Minibinder design against a Skermanella DUF6306 protein

The target is a DUF6306 domain-containing protein from Skermanella. Its site is a mostly helical surface where nonpolar side chains lie among positively charged ones.

Target sequence, possibly one domain of the protein: MSELETASCASPPCLAAEIDPAYSKAPIADPIADDELARRLNVMLEVGRASAKALTALVAEFEPPEATDLLMSVQRNQARFCGVLTRVVTQLGETPSHATSGLHDEVLGLDALGERLALLNGGMAWVVGQFDDTLPRVASDELCGVLADLRETHRVDLKDCETLLDWFSQRG

Starting binder, 65 residues: MRGPSSEAIAAWLRGNIEEWAKIGFEDEAEEAARLFERFEELRAAGLEEEMREEAREILRTLARD

Folding the sequences together gives this model.
């Protein structure tokens, strides 16, 4: 009985048996300790805080109108991202960071919307990279799923913001 | 092409104020909430320009620092 049900590890973040017919589980080779995970999530939280603040400032101008709906959506996703990370860090028994990354000041120091968006995309791409490095080490299936969903939201927002930049390019 | 409707702006501002409090910006959220009451009065009165200026002030409050 037990051998027929043998996969007993945290799944890879992108696959589960109920979602992918070819799914199989593998053991976690190098599980991340809760304090190290929280440390990484706190740095991502600081970047997310900076992104949310910068996007709020950009939407406050309501220009250009073609970009406003996307910027509002991306800003909302960054704020939600910060909320989820705050809860996860607390659930890990650690203290959520109150700091804001210097990315906020860097973005607002640029003049052109396209340059600001490119820098914000850099921050979101960095977060995706951190999840790419971290998720294979997350033992909890539930937590891995939560974090993978945040990574996917960032990937979608990155693609949308790249489309927006291309749109501005075509107008030039 | 037009920007977002006043209803969409209101919903977005309310959601932001609520999330700001959850993510450690409680003082900014509280001040923004007081401004949001005035925003809603202006929106209900159809005072579009004043409403949009109040929205900007709310966003500047949330974006502080």
């Amino acid at each position: 009985m037990s051998e027929l049900e043998t996969a007993s590890c945290a799944s890879p973040p992108c696959l589960a048996a109920e979602i992918d017919p070819a799914y199989s589980k593998a053991p976690i080779a190098d599980p991340i300790a809760d304090d190290e995970l929280a440390r990484r999530l706190n740095v991502m939280l600081e970047v997310g805080r900076a992104s949310a603040k910068a996007l709020t400032a950009l939407v406050a101008e309501f220009e250009p109108p073609e970009a406003t709906d996307l910027l509002m959506s991306v800003q909302r996703n960054q704020a939600r991202f910060c909320g989820v990370l705050t809860r996860v860090v607390t659930q890990l028994g650690e203290t959520p960071s109150h700091a804001t990354s210097g990315l906020h000041d860097e973005v607002l120091g640029l003049d052109a919307l396209g340059e600001r968006l490119a820098l914000l995309n850099g921050g979101m791409a960095w977060v995706v990279g951190q999840f790419d490095d971290t998720l294979p080490r997350v033992a909890s299936d539930e937590l891995c799923g939560v974090l993978a969903d945040l990574r996917e939201t960032h990937r979608v927002d990155l693609k949308d913001c790249e489309t927006l930049l291309d749109w501005f390019s075509q107008r030039g | 092409m037009r920007g977002p409707s006043s209803e969409a702006i209101a919903a977005w501002l309310r959601g932001n104020i609520e999330e700001w409090a959850k993510i450690g910006f409680e003082d900014e959220a509280e001040e923004a909430a007081r401004l949001f009451e005035r925003f809603e009065e202006l929106r209900a009165a159809g005072l579009e320009e004043e409403m949009r200026e109040e929205a900007r002030e709310i966003l500047r409050t949330l974006a502080r620092d």

All structures and outcomes here are computed, not measured in a laboratory.

At the start, the binder's first helix sets Trp12 against target Val59, Met72 and Gln75, and Trp20 against target Ala52, Lys53 and Ala79. Its third helix covers the area around target Thr56. Each variant is built on and compared with the parent sequence, the best design so far.

1. For isoleucine 23 to methionine, glutamate 28 to aspartate and leucine 59 to histidine, predicted binding is much lower. In the parent, Ile23 rests on target Cys82, Glu28 grazes target Lys53, and Leu59 covers target Thr56, Val59 and Ala60. Polar histidine probably suits that largely nonpolar patch poorly, but the variant cannot be reliably placed on the target. The parent stays.

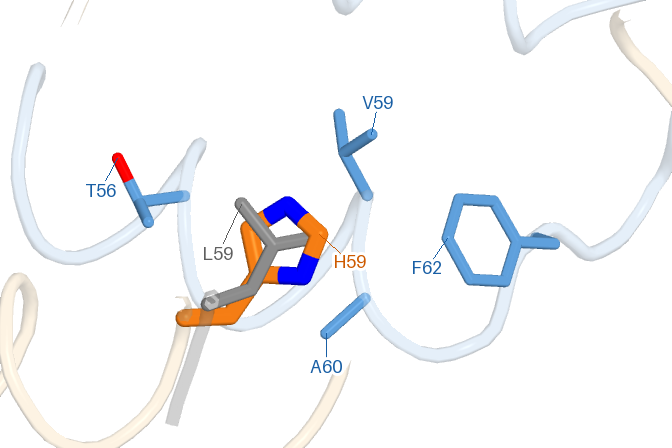
Leucine 59 to histidine, with the old side chain gray, the new one orange, and target Thr56, Val59, Ala60 and Phe62 blue. Only one of the repeated predictions is pictured each time, with dashes for its possible hydrogen bonds; a bond that most other predictions lack is treated as absent in the text.

2. With proline 4 to leucine, glycine 15 to alanine and aspartate 65 to arginine, the binder is expected to bind much more avidly. At the binder's tail, Arg65 forms a salt bridge with target Asp105, plausibly turning repulsion into attraction. Ala15 brushes target Arg76 and may steady the first helix, while Leu4 keeps target Met72 but leaves Thr68. Binder Glu28 also pairs with target Lys53. All three swaps carry forward.

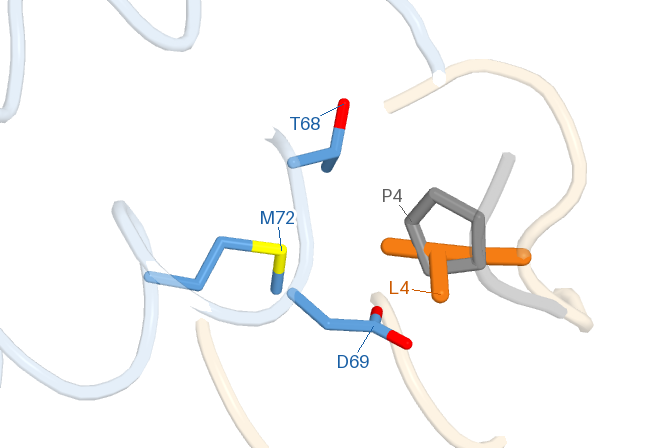
Proline 4 to leucine, with target Thr68, Asp69 and Met72.

3. The variant with alanine 15 to glutamine and arginine 60 to lysine is predicted to bind less tightly than the parent sequence. Gln15 gains a hydrogen bond to target Arg76, but position 60 loses its salt bridge to target Glu61, and the backbone of binder Leu62 releases target Lys53. The losses may outweigh the gain, and neither swap is kept.

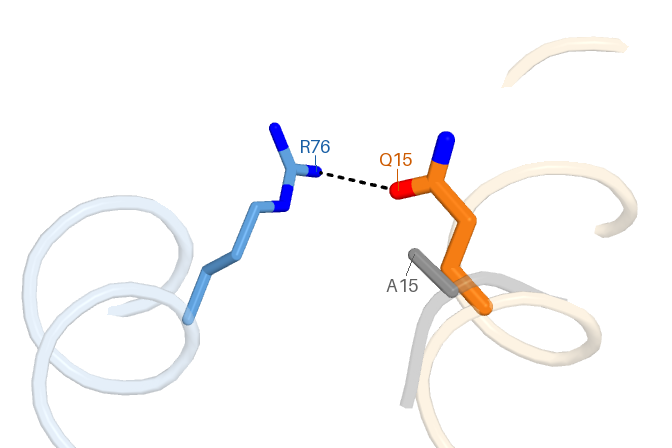
Alanine 15 to glutamine, with target Arg76.

4. With methionine 1 to histidine and isoleucine 23 to valine, modelled binding weakens sharply. The parent's Met1 lies on target Val59, and its Ile23 touches target Cys82 while hydrogen-bonding through its backbone to target Arg49. Both swaps could reduce nonpolar contact, though no dependable complex emerges to confirm this. Both are dropped.

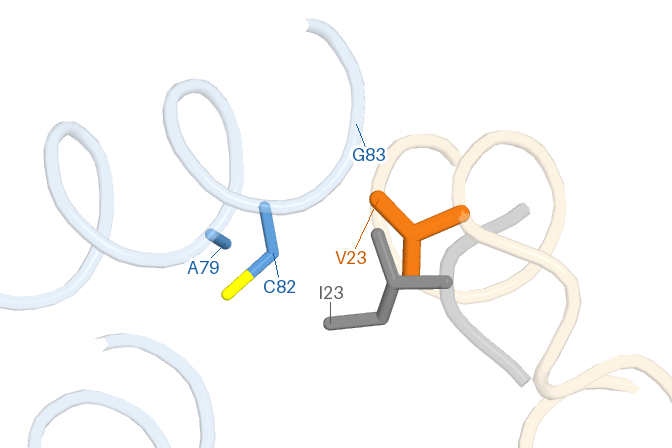
Isoleucine 23 to valine, with target Ala79, Cys82 and Gly83.

5. As a result of asparagine 16 to glutamine and tryptophan 20 to serine, predicted affinity decreases greatly. Position 16 loses its hydrogen bond to target Gln75, position 20 leaves target Ala52 and Lys53, and the binder docks differently. Serine probably cannot replace the broad ring that seats the first helix. The parent stands.

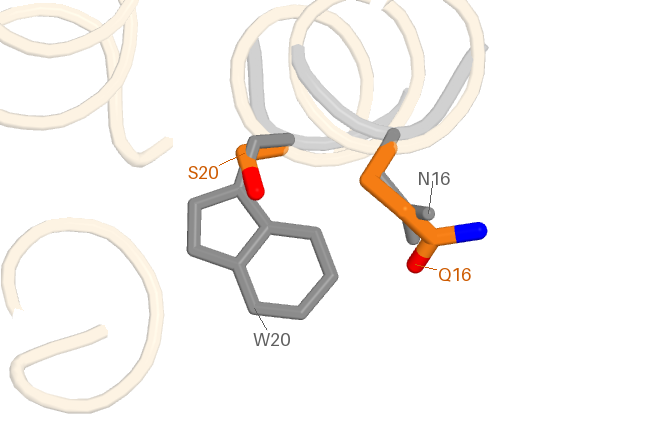
Tryptophan 20 to serine and asparagine 16 to glutamine, with the old binder overlaid on the new pose.

6. For isoleucine 23 to phenylalanine, leucine 62 to phenylalanine and arginine 65 to methionine, computed binding is far lower. The binder shifts, and neither phenylalanine holds a lasting contact, perhaps because the rings are too bulky. Uncharged Met65 gives up the salt bridge to target Asp105 and only skims target Arg49. None is retained.

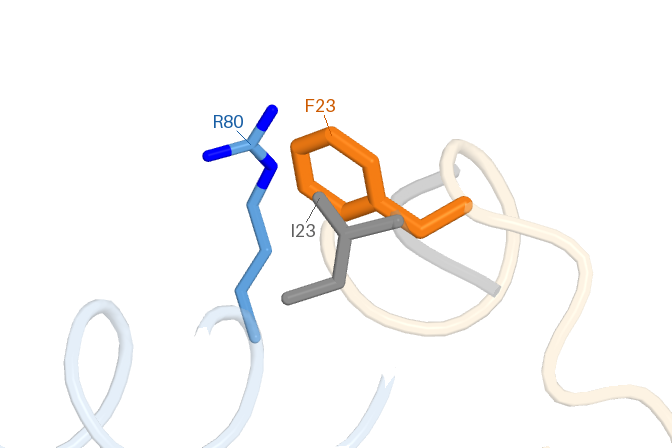
Isoleucine 23 to phenylalanine, with target Arg80 and the old binder overlaid on the new pose.

7. With glutamate 19 to arginine and glutamate 28 to aspartate, the binder is expected to bind less avidly. Arg19 still meets target Ala79, and Asp28 still pairs with target Lys53, but binder Trp12 loses its packing against target Gln75 and Arg76. A positive charge near target Arg76 and Arg80 may unsettle the helix. The parent is unchanged.

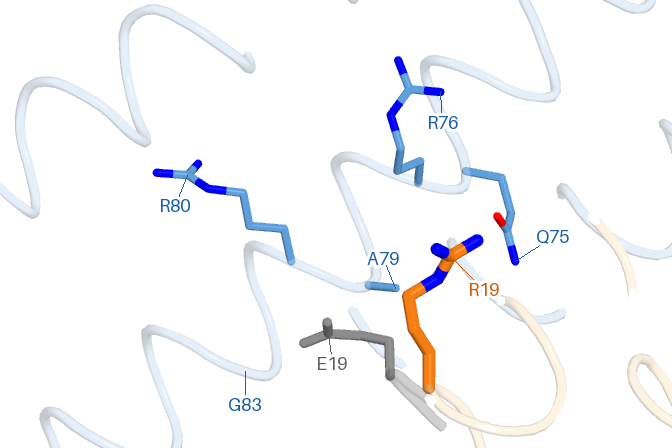
Glutamate 19 to arginine, with target Arg76, Ala79 and Arg80.

8. The variant with arginine 2 to aspartate, tryptophan 20 to threonine and isoleucine 23 to valine is predicted to bind less tightly. Arg2 only grazes target Glu63 in the parent, so the likelier cause is shrinking the side chains that cover target Ala52, Lys53 and Cys82. The binder sits differently, with none of the new residues steadily engaged, and the swaps are discarded.

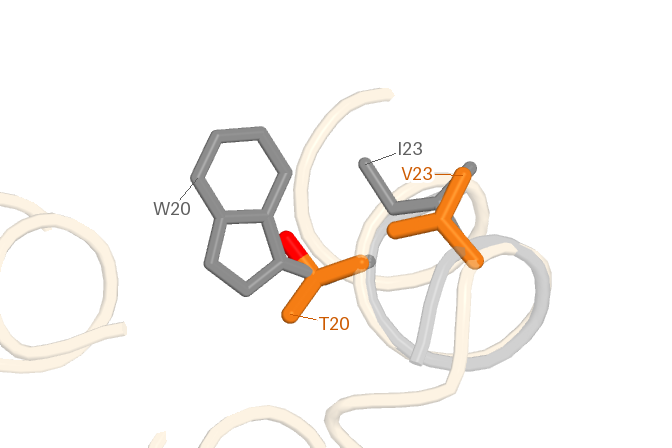
Tryptophan 20 to threonine and isoleucine 23 to valine, with the old binder overlaid on the new pose.

9. With isoleucine 23 to methionine, leucine 62 to aspartate and arginine 64 to glutamine, modelled binding weakens greatly. Met23 meets target Ala79 instead of Arg49 and Cys82, and binder positions 62 and 64 lose their backbone hydrogen bonds to target Lys53. Such bonds need no particular side chain, so their loss probably reflects the accompanying shift of the binder. The parent remains.

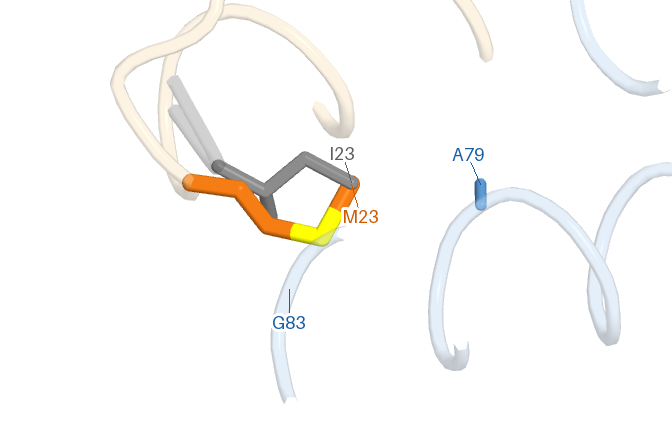
Isoleucine 23 to methionine, with target Ala79 and Gly83 and the old binder overlaid on the new pose.

10. As a result of asparagine 16 to serine and glutamate 54 to leucine, predicted affinity increases greatly. Ser16 preserves the hydrogen bond to target Gln75, which now also bonds to binder Trp12 and touches binder Trp20. The smaller serine may let the first helix settle closer. Position 54, in the third helix, has no lasting target contact before or after, so contacts cannot explain any part it plays. Both swaps join the parent sequence.

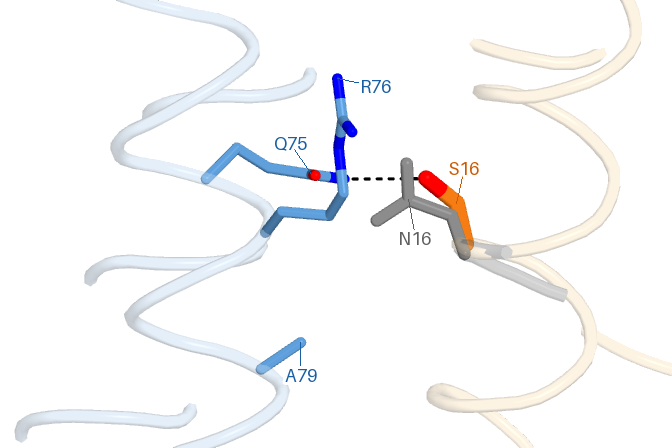
Asparagine 16 to serine, with target Gln75, Arg76 and Ala79.

11. For arginine 2 to methionine, leucine 62 to glutamate and arginine 65 to leucine, computed binding is much lower. The parent's Arg2 and Leu62 touch the target only lightly, whereas its Arg65 pairs with target Asp105 and lies against Leu108. Losing that charge is a plausible cause, although the variant's placement is uncertain. The swaps are dropped.

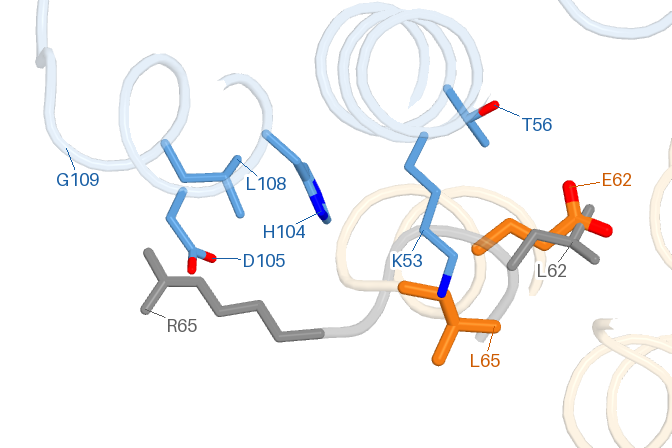
Arginine 65 to leucine and leucine 62 to glutamate, overlaid on the earlier pose, with target Lys53, Thr56, Asp105 and Leu108.

12. With alanine 63 to tyrosine and arginine 65 to histidine, the binder is expected to bind far less avidly. Binder Ala63 fits against target Thr56 and Ala57, where tyrosine may lack room. Histidine, shorter than arginine and mostly neutral, is probably a poorer partner for target Asp105. No trustworthy arrangement is found to check either idea, and the parent stays.

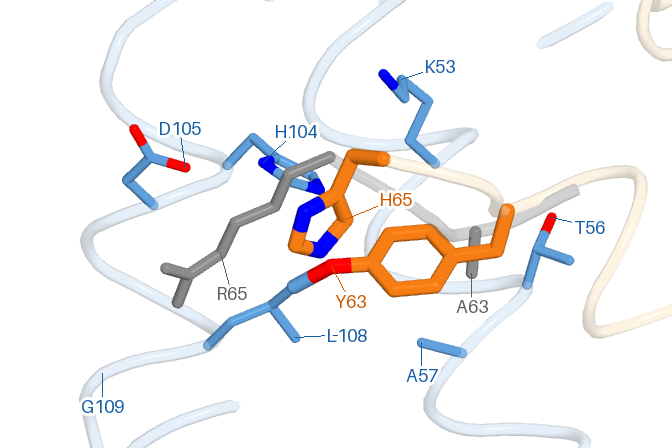
Alanine 63 to tyrosine and arginine 65 to histidine, with target Thr56, Ala57, His104 and Asp105.

13. The variant with phenylalanine 25 to glutamate and arginine 65 to tyrosine is predicted to bind much less tightly. Glu25, in the loop after the first helix, gains salt bridges to target Arg49 and Lys53, while binder Glu28 loses its own to that lysine. Tyr65 forfeits the bridge to target Asp105, which may be the greater cost. This pair is not adopted.

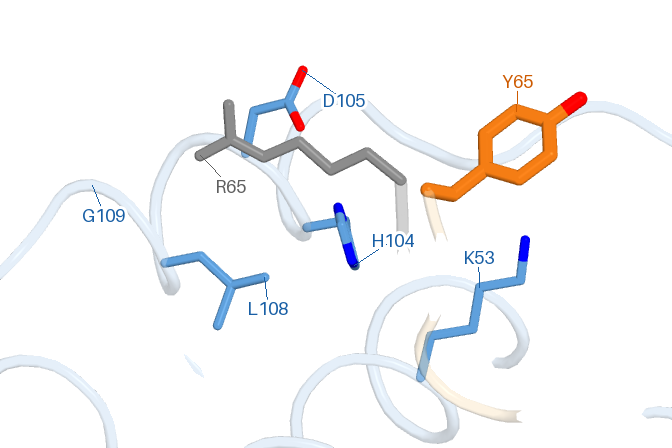
Arginine 65 to tyrosine, with target Lys53, His104 and Asp105.

14. With tryptophan 12 to phenylalanine and phenylalanine 25 to glutamate, modelled binding improves. Phe12 lacks tryptophan's hydrogen bonds but still covers target Val59, Met72, Gln75 and Arg76. Glu25 again pairs with target Arg49 and Lys53, and binder Arg65 adds hydrogen bonds to target Lys53 and Thr100. Since variant 13 also carries Glu25, its decline probably traces to Tyr65. Phe12 and Glu25 carry forward together.

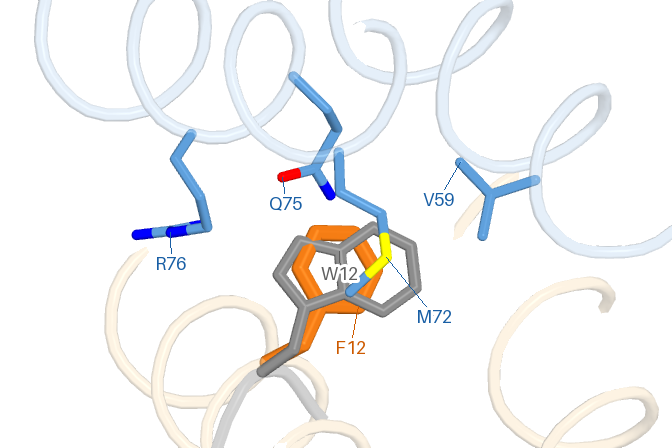
Tryptophan 12 to phenylalanine, with target Val59, Met72, Gln75 and Arg76.

15. After arginine 56 to lysine and arginine 64 to valine, predicted affinity holds about level. Position 56 still just brushes target Ala60 and Glu63. Position 64 bonds to target Lys53 through its backbone, which valine also supplies, and this probably explains the tolerance. The parent is retained.

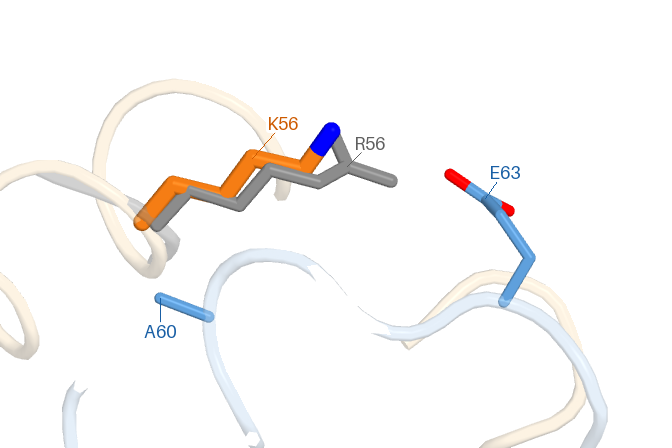
Arginine 56 to lysine, with target Ala60 and Glu63.

16. For leucine 4 to aspartate and glutamate 19 to aspartate, computed binding is roughly steady. Asp4 loses contact with target Met72, while Asp19 stays on target Ala79 and trades packing against target Arg80 for a salt bridge with Arg76. These effects may cancel, or each may be small. Neither swap is taken up.

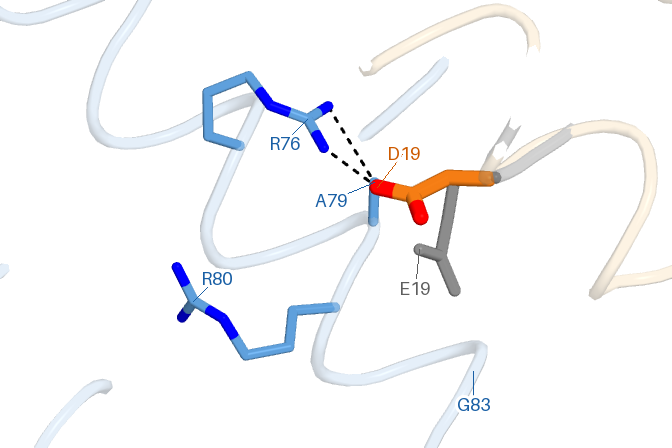
Glutamate 19 to aspartate, with target Arg76, Ala79 and Arg80.

17. With alanine 15 to glycine, serine 16 to asparagine and glutamate 19 to leucine, the binder is expected to bind less avidly. In the parent, Ser16 and the Ala15 backbone both hydrogen-bond to target Arg76, and those bonds disappear. Leu19 keeps target Ala79 but leaves Arg80. A looser hold on these arginines is the likely cost, and the parent stands.

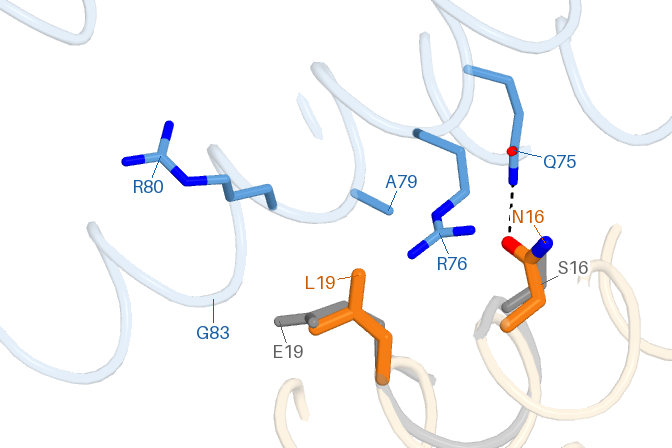
Glutamate 19 to leucine and serine 16 to asparagine, with target Gln75, Arg76, Ala79 and Arg80.

The best design overall is variant 14, with a confidently modelled interface and predicted binding far stronger than at the start. It carries Leu4, Phe12, Ala15, Ser16, Glu25, Leu54 and Arg65.

Final sequence: MRGLSSEAIAAFLRASIEEWAKIGEEDEAEEAARLFERFEELRAAGLEEEMRELAREILRTLARR

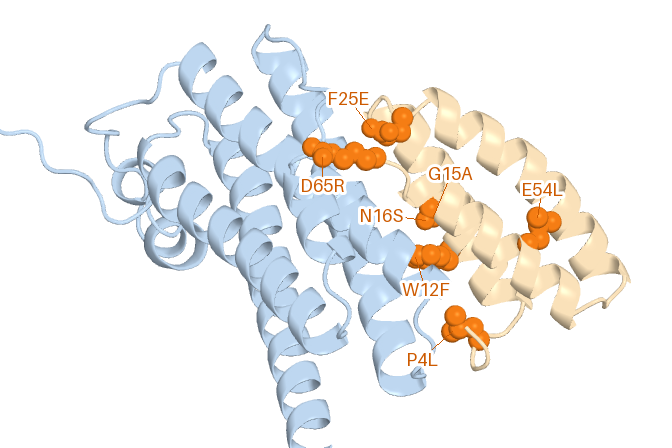
The final complex, with the target pale blue, the binder pale orange, and side chains that differ from the start as orange spheres.

The predictions favor nonpolar anchors bordered by complementary charges, although swaps are always combined, so individual roles are inferred. On the binder's first helix, they favor an aromatic ring at 12, tryptophan at 20 and isoleucine at 23, with small Ala15 and Ser16 beside target Gln75 and Arg76. On the third helix, Leu59 and compact Ala63 suit the patch around target Thr56. The preferred charges are an acid at 19 near target Arg76 and Arg80, glutamate at 25 facing target Arg49 and Lys53, and arginine at 65 facing target Asp105.

Binder positions 4, 56 and 64 appear more forgiving. The predictions disfavor shrinking Trp20, a positive charge at 19, histidine at 59 and bulk at 63, and every variant that replaces Ile23, Leu62 or Arg65 is predicted to bind more weakly.